Mutations in a nanobody designed against a DUF1832 protein

The target was a DUF1832 domain-containing protein from Gammaproteobacteria: MFPTRIQLSKKTWDRLQFLQTKTRLTPNVLARTAIALALRDTRTATINDTRPEQVHVINRDVLFGDQEKVYEVLIQQFCSEQKVEADYQSIIRSLIDSGLHKMGHVKKLLDLKTFFMADTKG

The starting binder was a 117-residue nanobody (VHH): QLQLVESGGGLVQAGGSLRLSCTASGSGTIMGWFRQGPGKEREFVASIRISFGITYYVDSVKGRFTISRDNAKNTLYLQMNSLKSEDTAVYYCAASVIPWGIVTVHWGKGTRVTVSS

A model of the two together, with the target as the first chain:
């Protein structure tokens, strides 16, 4: 069962806020997108089960919106694939970090806008 | 639009077997089965990652149910063995599609399974 409050490291939160300034997307949308990207390609996720010392809290319902049950199943499928034994806080944090890594550091605003604008053409 | 059509439901005695099928108009990233019993919320049953074939099951069905896919027929199966009365539910096929980091889920209309004591 997912925790009601998701604890993000300061580093992760700072990265989300940086991407927000470049994309005009909120941290919850960016985090959700990062999780989805990590779940699409499971080979690169690294699970860190160490609780961060400095945290920013985001509520589960804000993070997942109306897709909470869907993400729960997708994350459970991921855990089965990776044979993960970490708790859901660690799993969710690690998926966000993995997805943010896939987004890379934004070196050109156009590259990131192109990435997100492509999702709206579906 | 991804379309999912379930079949194979019916009435079966406890201890019996059924195989559910879900014909899909396309492929998801992860596909699976959910069920909703009388007076209960919809619950997860089993899932499979289409590209790798890796499966996941809720504990109550492990060892009894097997999810699989026939790539040639674009069909997802749920083989249900050693059925119990608690397995009585409407079974729904689901497919998740993750284009560009957005999760979209498509649902079938369901097929009813009734397990008699």
């Amino acid at each position: 069962m997912f925790p009601t409050r998701i604890q993000l490291s300061k580093k992760t939160w700072d990265r989300l806020q940086f991407l927000q300034t470049k994309t005009r997307l909120t941290p919850n949308v960016l985090a959700r997108t990062a999780i989805a990207l990590a779940l699409r390609d499971t080979r690169t996720a690294t699970i860190n089960d160490t609780r961060p010392e400095q945290v920013h809290v985001i509520n589960r319902d804000v993070l997942f919106g109306d897709q909470e049950k869907v993400y729960e199943v997708l994350i459970q499928q991921f855990c089965s694939e990776q044979k993960v034994e970490a708790d859901y806080q660690s799993i969710i944090r690690s998926l966000i970090d993995s997805g943010l890594h896939k987004m890379g550091h934004v070196k050109k605003l156009l590259d990131l806008k192109t990435f997100f604008m492509a999702d709206t053409k579906g | 639009q991804l379309q999912l059509v379930e079949s194979g439901g019916g009435l079966v005695q406890a201890g019996g077997s059924l195989r559910l099928s879900c014909t899909a108009s396309g492929s998801g990233t992860i596909m699976g089965w959910f069920r909703q019993g009388p007076g209960k919320e919809r619950e997860f049953v089993a899932s499979i990652r289409i590209s790798f074939g890796i499966t996941y099951y809720v504990d109550s069905v492990k060892g009894r149910f097997t999810i699989s896919r026939d790539n040639a027929k674009n069909t997802l199966y749920l083989q249900m063995n050693s059925l119990k009365s608690e397995d009585t539910a409407v079974y729904y096929c689901a497919a998740s599609v993750i284009p560009w980091g957005i999760v979209t889920v498509h649902w079938g209309k369901g097929t009813r399974v009734t397990v008699s004591s």

The site lay mainly on two helical stretches of the target, around A36 to R40 and V70 to E81. It offered hydrophobic surface at V70, Y71, V73 and L74, and polar partners at R40, Q77, S80, E81 and the loop residue Q67. All structures and outcomes here were computed, and none was measured. Numbering runs sequentially along each chain, with no antibody scheme. Each candidate was made from, and compared with, the best design so far, called the working design.

After I48->P, the binder was predicted to hold the target more loosely than the starting design did. Binder I48 had only grazed target Q77, and the mutant could not be placed with confidence. So light a contact hardly explains the loss, but proline lacks a backbone NH and may have disturbed the framework strand.

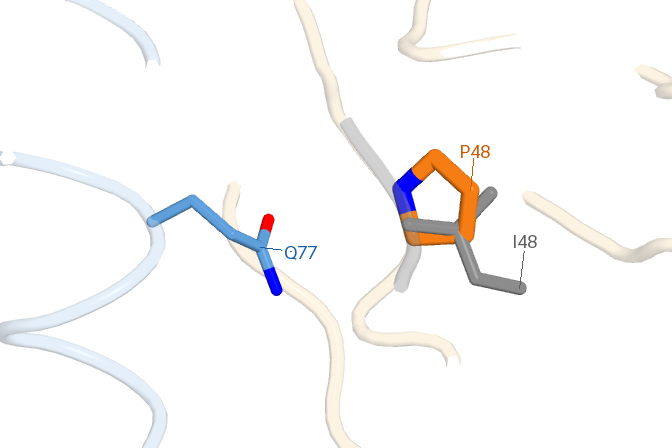
I48->P laid onto the earlier pose near target Q77, with the old side chain gray, the new one orange and the target blue. These views use one predicted model apiece and draw its polar contacts as dashes; some don't hold up in repeat predictions, and the text doesn't count them.

Under I48->L + V103->T, predicted affinity went down. Binder V103 had packed against target Y71 and L74 and made a backbone hydrogen bond to Q67, while I48 brushed target Q77. No reliable binding mode emerged. Threonine's hydroxyl may have suited that hydrophobic patch poorly, though either mutation could have been responsible.

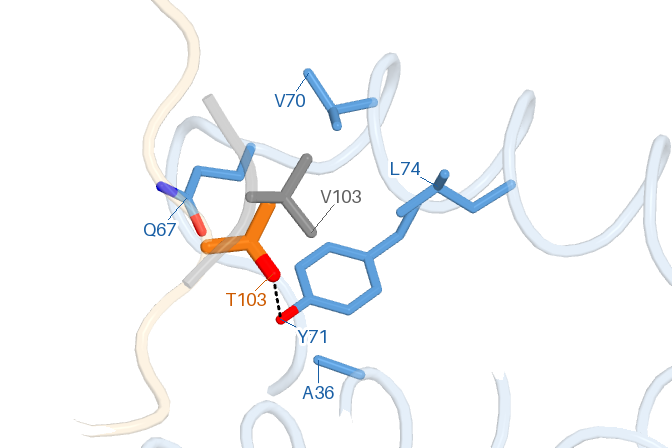
V103->T with target A36, Q67, V70, Y71 and L74.

The binder with W100->N outbound the working design in the prediction. Tryptophan had rested against target D119, whereas asparagine lay against target F116. Perhaps a small polar residue was easier to accommodate than a bulky ring beside an acidic side chain. The mutation was carried forward.

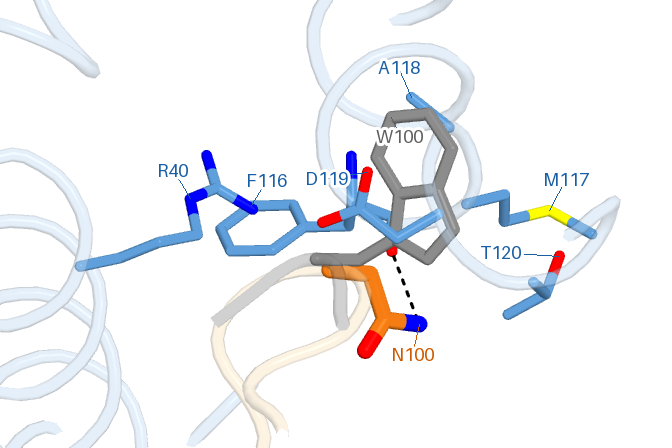
W100->N with target R40 and F116 through T120.

Against the working design, the R49->Y candidate lost heavily on computed affinity. Binder R49 had formed a salt bridge with target E81 and a hydrogen bond to the backbone of target L39, linking both helical stretches. Tyrosine cannot supply the positive charge, which may be why no dependable complex was found.

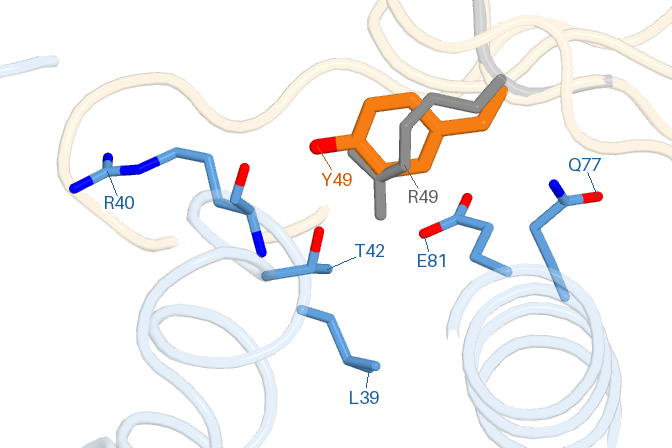
R49->Y laid onto the earlier pose, with target L39, R40, Q77 and E81.

One would expect the G101->S candidate to bind far more weakly than the working design. Binder G101 had sat just within reach of target T33, A36, L37 and R40, and the mutant's placement was uncertain. There may have been no room for a side chain, or the loop may have needed backbone angles that favor glycine.

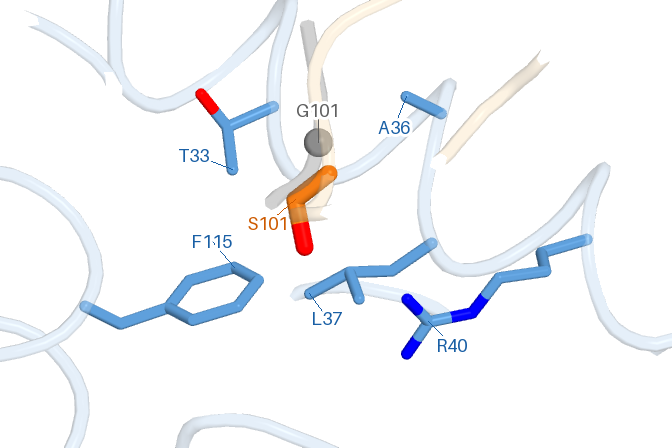
G101->S with target T33, A36, L37, R40 and F115.

I48->K amounted to a large predicted setback. Isoleucine's faint contact with target Q77 again offered little explanation, and the candidate had no convincing docked position. This framework residue usually points into a nanobody's core, where a charge would be costly.

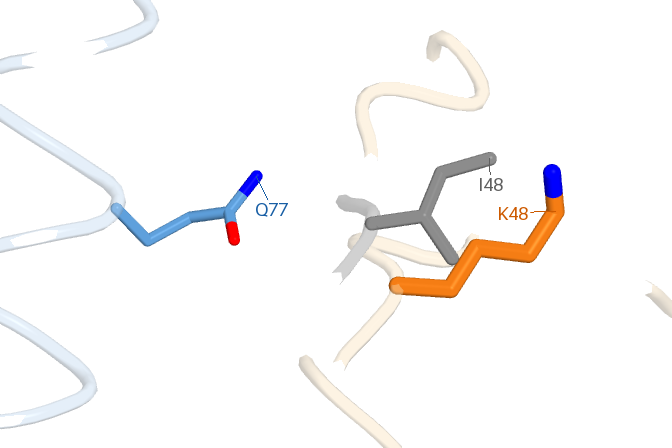
I48->K beside target Q77.

After R49->S, the modelled hold on the target was much looser than the working design's. No trustworthy arrangement of the two chains came out. Serine is short and neutral, so it probably could replace neither arginine's salt bridge to target E81 nor its reach to the L39 backbone.

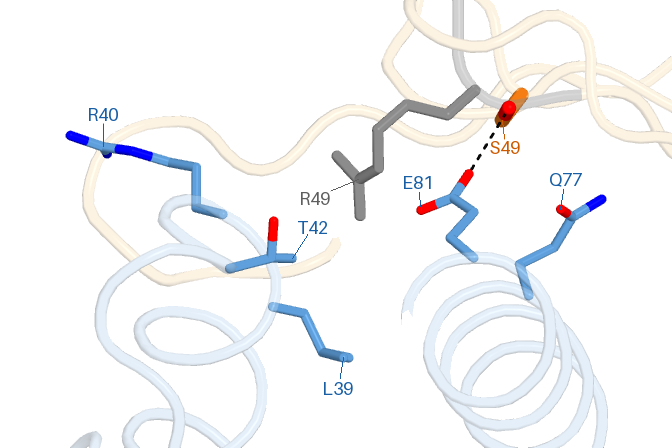
R49->S with target L39, R40, T42, Q77 and E81.

Under I98->G, computed affinity fell sharply. Binder I98 had packed against target A36 and R40, with a backbone hydrogen bond to the latter, and the mutant's position was unresolved. Glycine removes the side chain that did the packing, and its flexibility may also have unsettled the backbone bond.

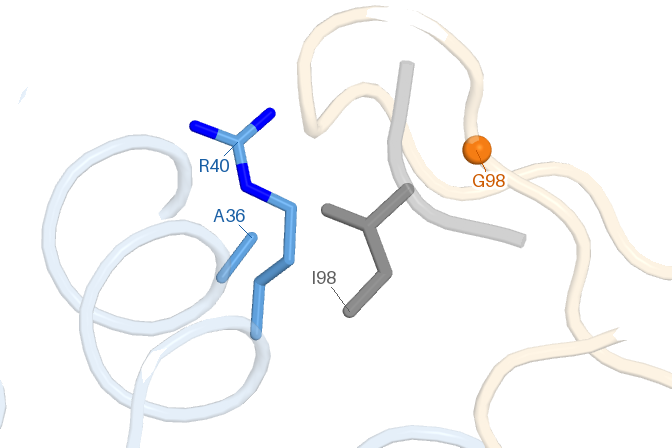
I98->G laid onto the earlier pose, with target A36 and R40.

The binder with S96->F was predicted to outbind the working design by a wide margin. Serine had scarcely reached target L74, while phenylalanine lay across target V70, V73 and L74. The ring probably filled a gap and buried hydrophobic helix surface that a small polar residue had left uncovered. It joined N100 in the working design.

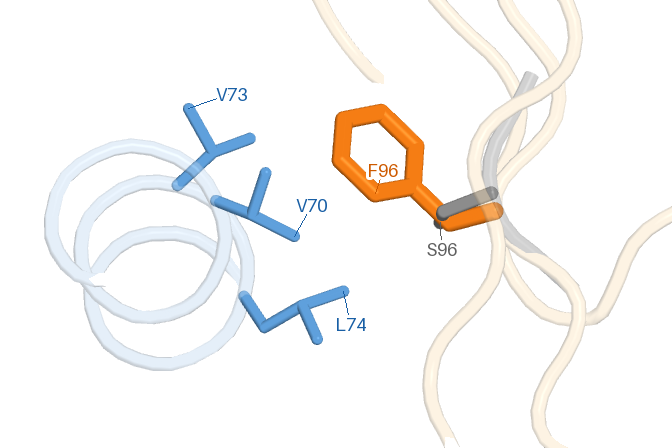
S96->F with target V70, V73 and L74.

Against that design, the I48->V + Y56->L candidate lost on predicted affinity. Valine skimmed target Q77 just as isoleucine had. Leucine kept tyrosine's contacts with target Q76 and Q77 but no longer reached S80. The cost could have come from that smaller footprint, from altered framework packing at binder position 48, or from both.

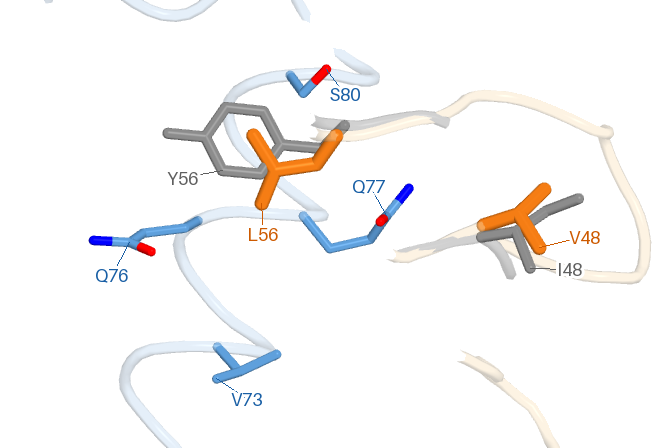
I48->V + Y56->L with target V73, Q76, Q77 and S80.

One would expect R49->M + V103->L to bind much more weakly than the working design. The complex was too uncertain to read new contacts from. Methionine cannot reproduce arginine's salt bridge to target E81 or its hydrogen bonds to the L39 and R40 backbone, a likely cause given the earlier R49 mutations. Leucine's effect near target Y71 and L74 could not be separated out.

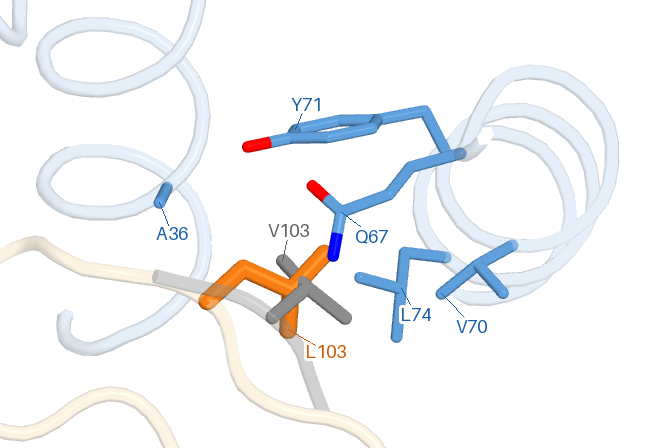
V103->L with target A36, Q67, V70, Y71 and L74.

The computed verdict on R49->Q + P99->W was a major setback. Glutamine touched target Q77 and E81 but made neither the salt bridge nor the backbone bonds. Proline had grazed target R40, and tryptophan found no lasting partner. Binder I98 gained target L74, while binder I30 lost it and binder F52 lost target R43. Removing arginine again seemed the likeliest cause, although tryptophan may have contributed.

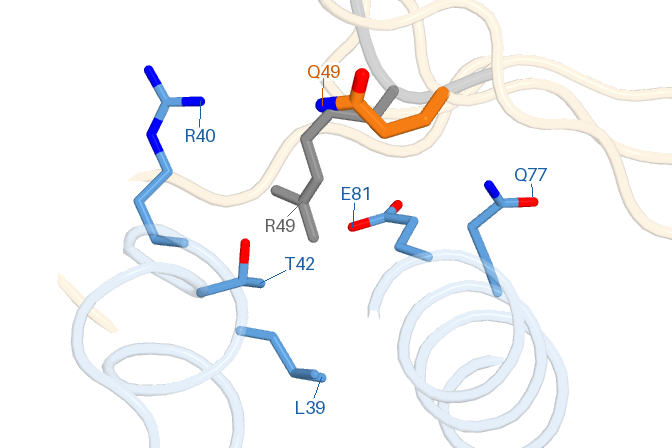
R49->Q with target L39, R40, T42, Q77 and E81.

After F52->T + P99->V, the binder was predicted to hold on more tightly than the working design did. Threonine gave up phenylalanine's contact with target R43, and valine, like proline, only brushed target R40. Binder I98, however, gained packing against target L39. Replacing the adjacent proline may have let the loop settle closer, but neither mutation was tested alone. Both were carried forward.

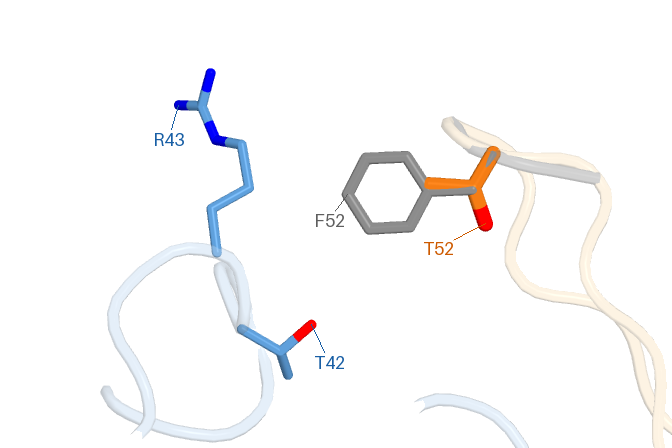
F52->T with target T42 and R43.

Under Y56->R, modelled affinity held steady. Tyrosine had covered target Q76, Q77 and S80. Arginine kept Q76 and S80 and added a hydrogen bond to Q76, while binder F44 lost contact with target V73. The gains and losses may have cancelled, and the working design kept Y56.

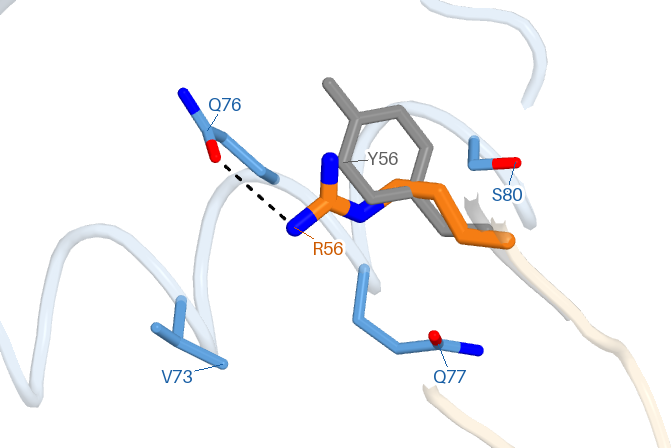
Y56->R with target V73, Q76, Q77 and S80.

The binder with N100->S matched the working design in the prediction. By this stage asparagine made only glancing contact with target T33, L37 and R40, and serine was similarly light on target L37 and F115. Neither small polar residue appeared to contribute much directly, and N100 stayed.

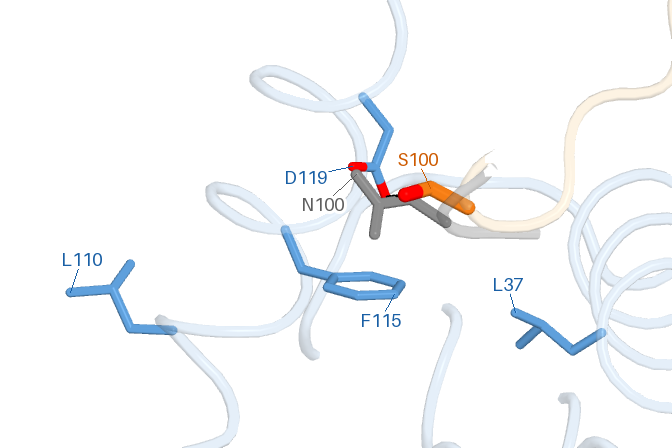
N100->S with target L37, L110, F115 and D119.

Against the working design, the F96->Y candidate tied on computed affinity. Both rings covered target V70, V73 and L74, and binder V103 picked up a contact with target V70. The ring seemed to be what mattered, with no clear benefit from the hydroxyl. F96 was retained.

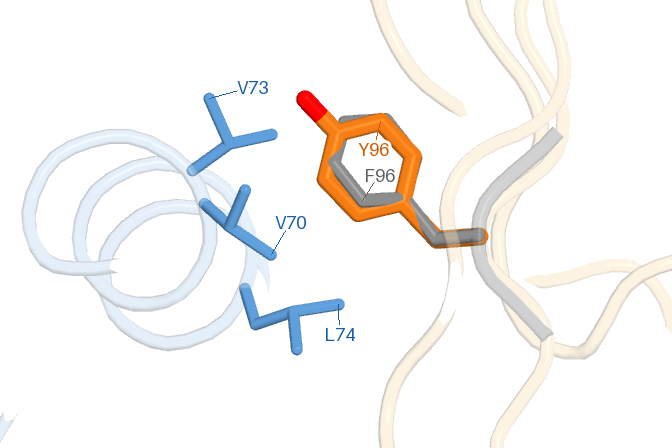
F96->Y with target V70, V73 and L74.

One would expect the S47->I candidate to bind far more weakly than the working design. Serine had hydrogen-bonded to target Q77, and isoleucine replaced that bond with packing against target V73 and Q77. Covering a polar amide while taking away its partner is often costly, and the branched side chain may also have crowded the site.

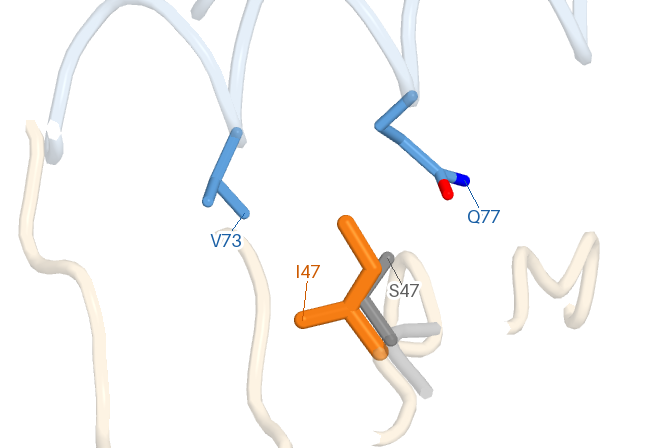
S47->I with target V73 and Q77.

T55->S + V103->W came out as a predicted setback. Serine preserved the backbone hydrogen bond to target S80. Tryptophan kept valine's contacts with target Q67, Y71 and L74, reached A36, L39 and R40, and hydrogen-bonded to the A36 backbone. Yet binder I30, Y56 and I98 lost their packing against target L74, Q77 and L39, respectively. The large ring may have displaced its neighbors, though a cost from serine could not be excluded.

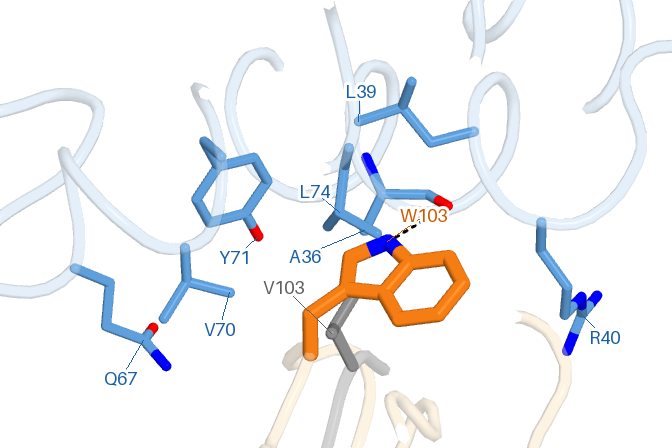
V103->W with target A36, L39, R40, Q67, Y71 and L74.

After Y56->S, the binder was predicted to hold on about as tightly as the working design did. Serine kept contact with target Q77, gave up the packing against Q76 and S80, and hydrogen-bonded to S80, while binder T55 lost its backbone bond to that residue. A ring was apparently dispensable here, but the mutation was not adopted.

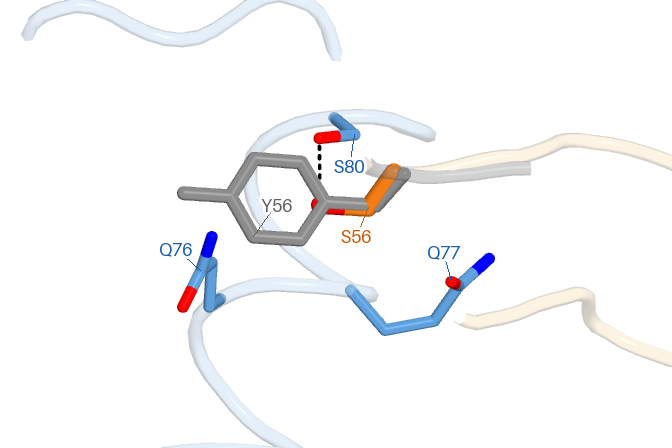
Y56->S with target Q76, Q77 and S80.

The best design overall carried F52->T + S96->F + P99->V + W100->N. It was predicted to bind far better than the start, with a confidently modelled interface that also included a salt bridge from binder E41 to target K69.

Its sequence was: QLQLVESGGGLVQAGGSLRLSCTASGSGTIMGWFRQGPGKEREFVASIRISTGITYYVDSVKGRFTISRDNAKNTLYLQMNSLKSEDTAVYYCAAFVIVNGIVTVHWGKGTRVTVSS

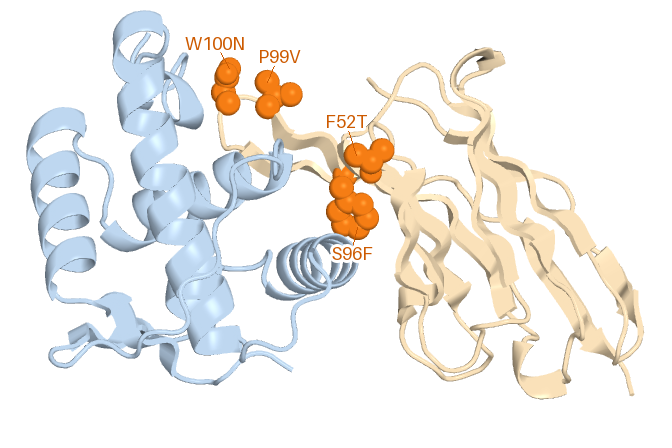
The final complex, with the target pale blue, the binder pale orange and the side chains that differ from the start as orange spheres.

For this target, the predictions favored hydrophobic cover for the helices, held by a few specific polar contacts. Binder position 96 did best with an aromatic ring, F or Y, over target V70, V73 and L74, a surface shared with binder I30, F34, F44, V103 and V105. Binder I98 supplied the aliphatic bulk against target A36, L39 and R40. The favored polar anchors were arginine at binder position 49, joining target E81 to the backbone of L39 and R40, and a small hydrogen-bonding serine at binder position 47, facing target Q77.

Elsewhere on the binder, the predictions favored keeping I48 and G101, even though both hardly met the target. Position 100 preferred a small polar residue to tryptophan, T52 and V99 helped as a pair, and position 56 accepted Y, R or S. They argued against replacing R49, putting hydrophobic bulk at 47 or stripping the side chain from 98. Valine remained the safest choice at 103, although its replacements were only tried alongside other mutations. Extra contacts at one position were a poor guide when they came at the expense of an existing hydrogen bond or the packing of other residues.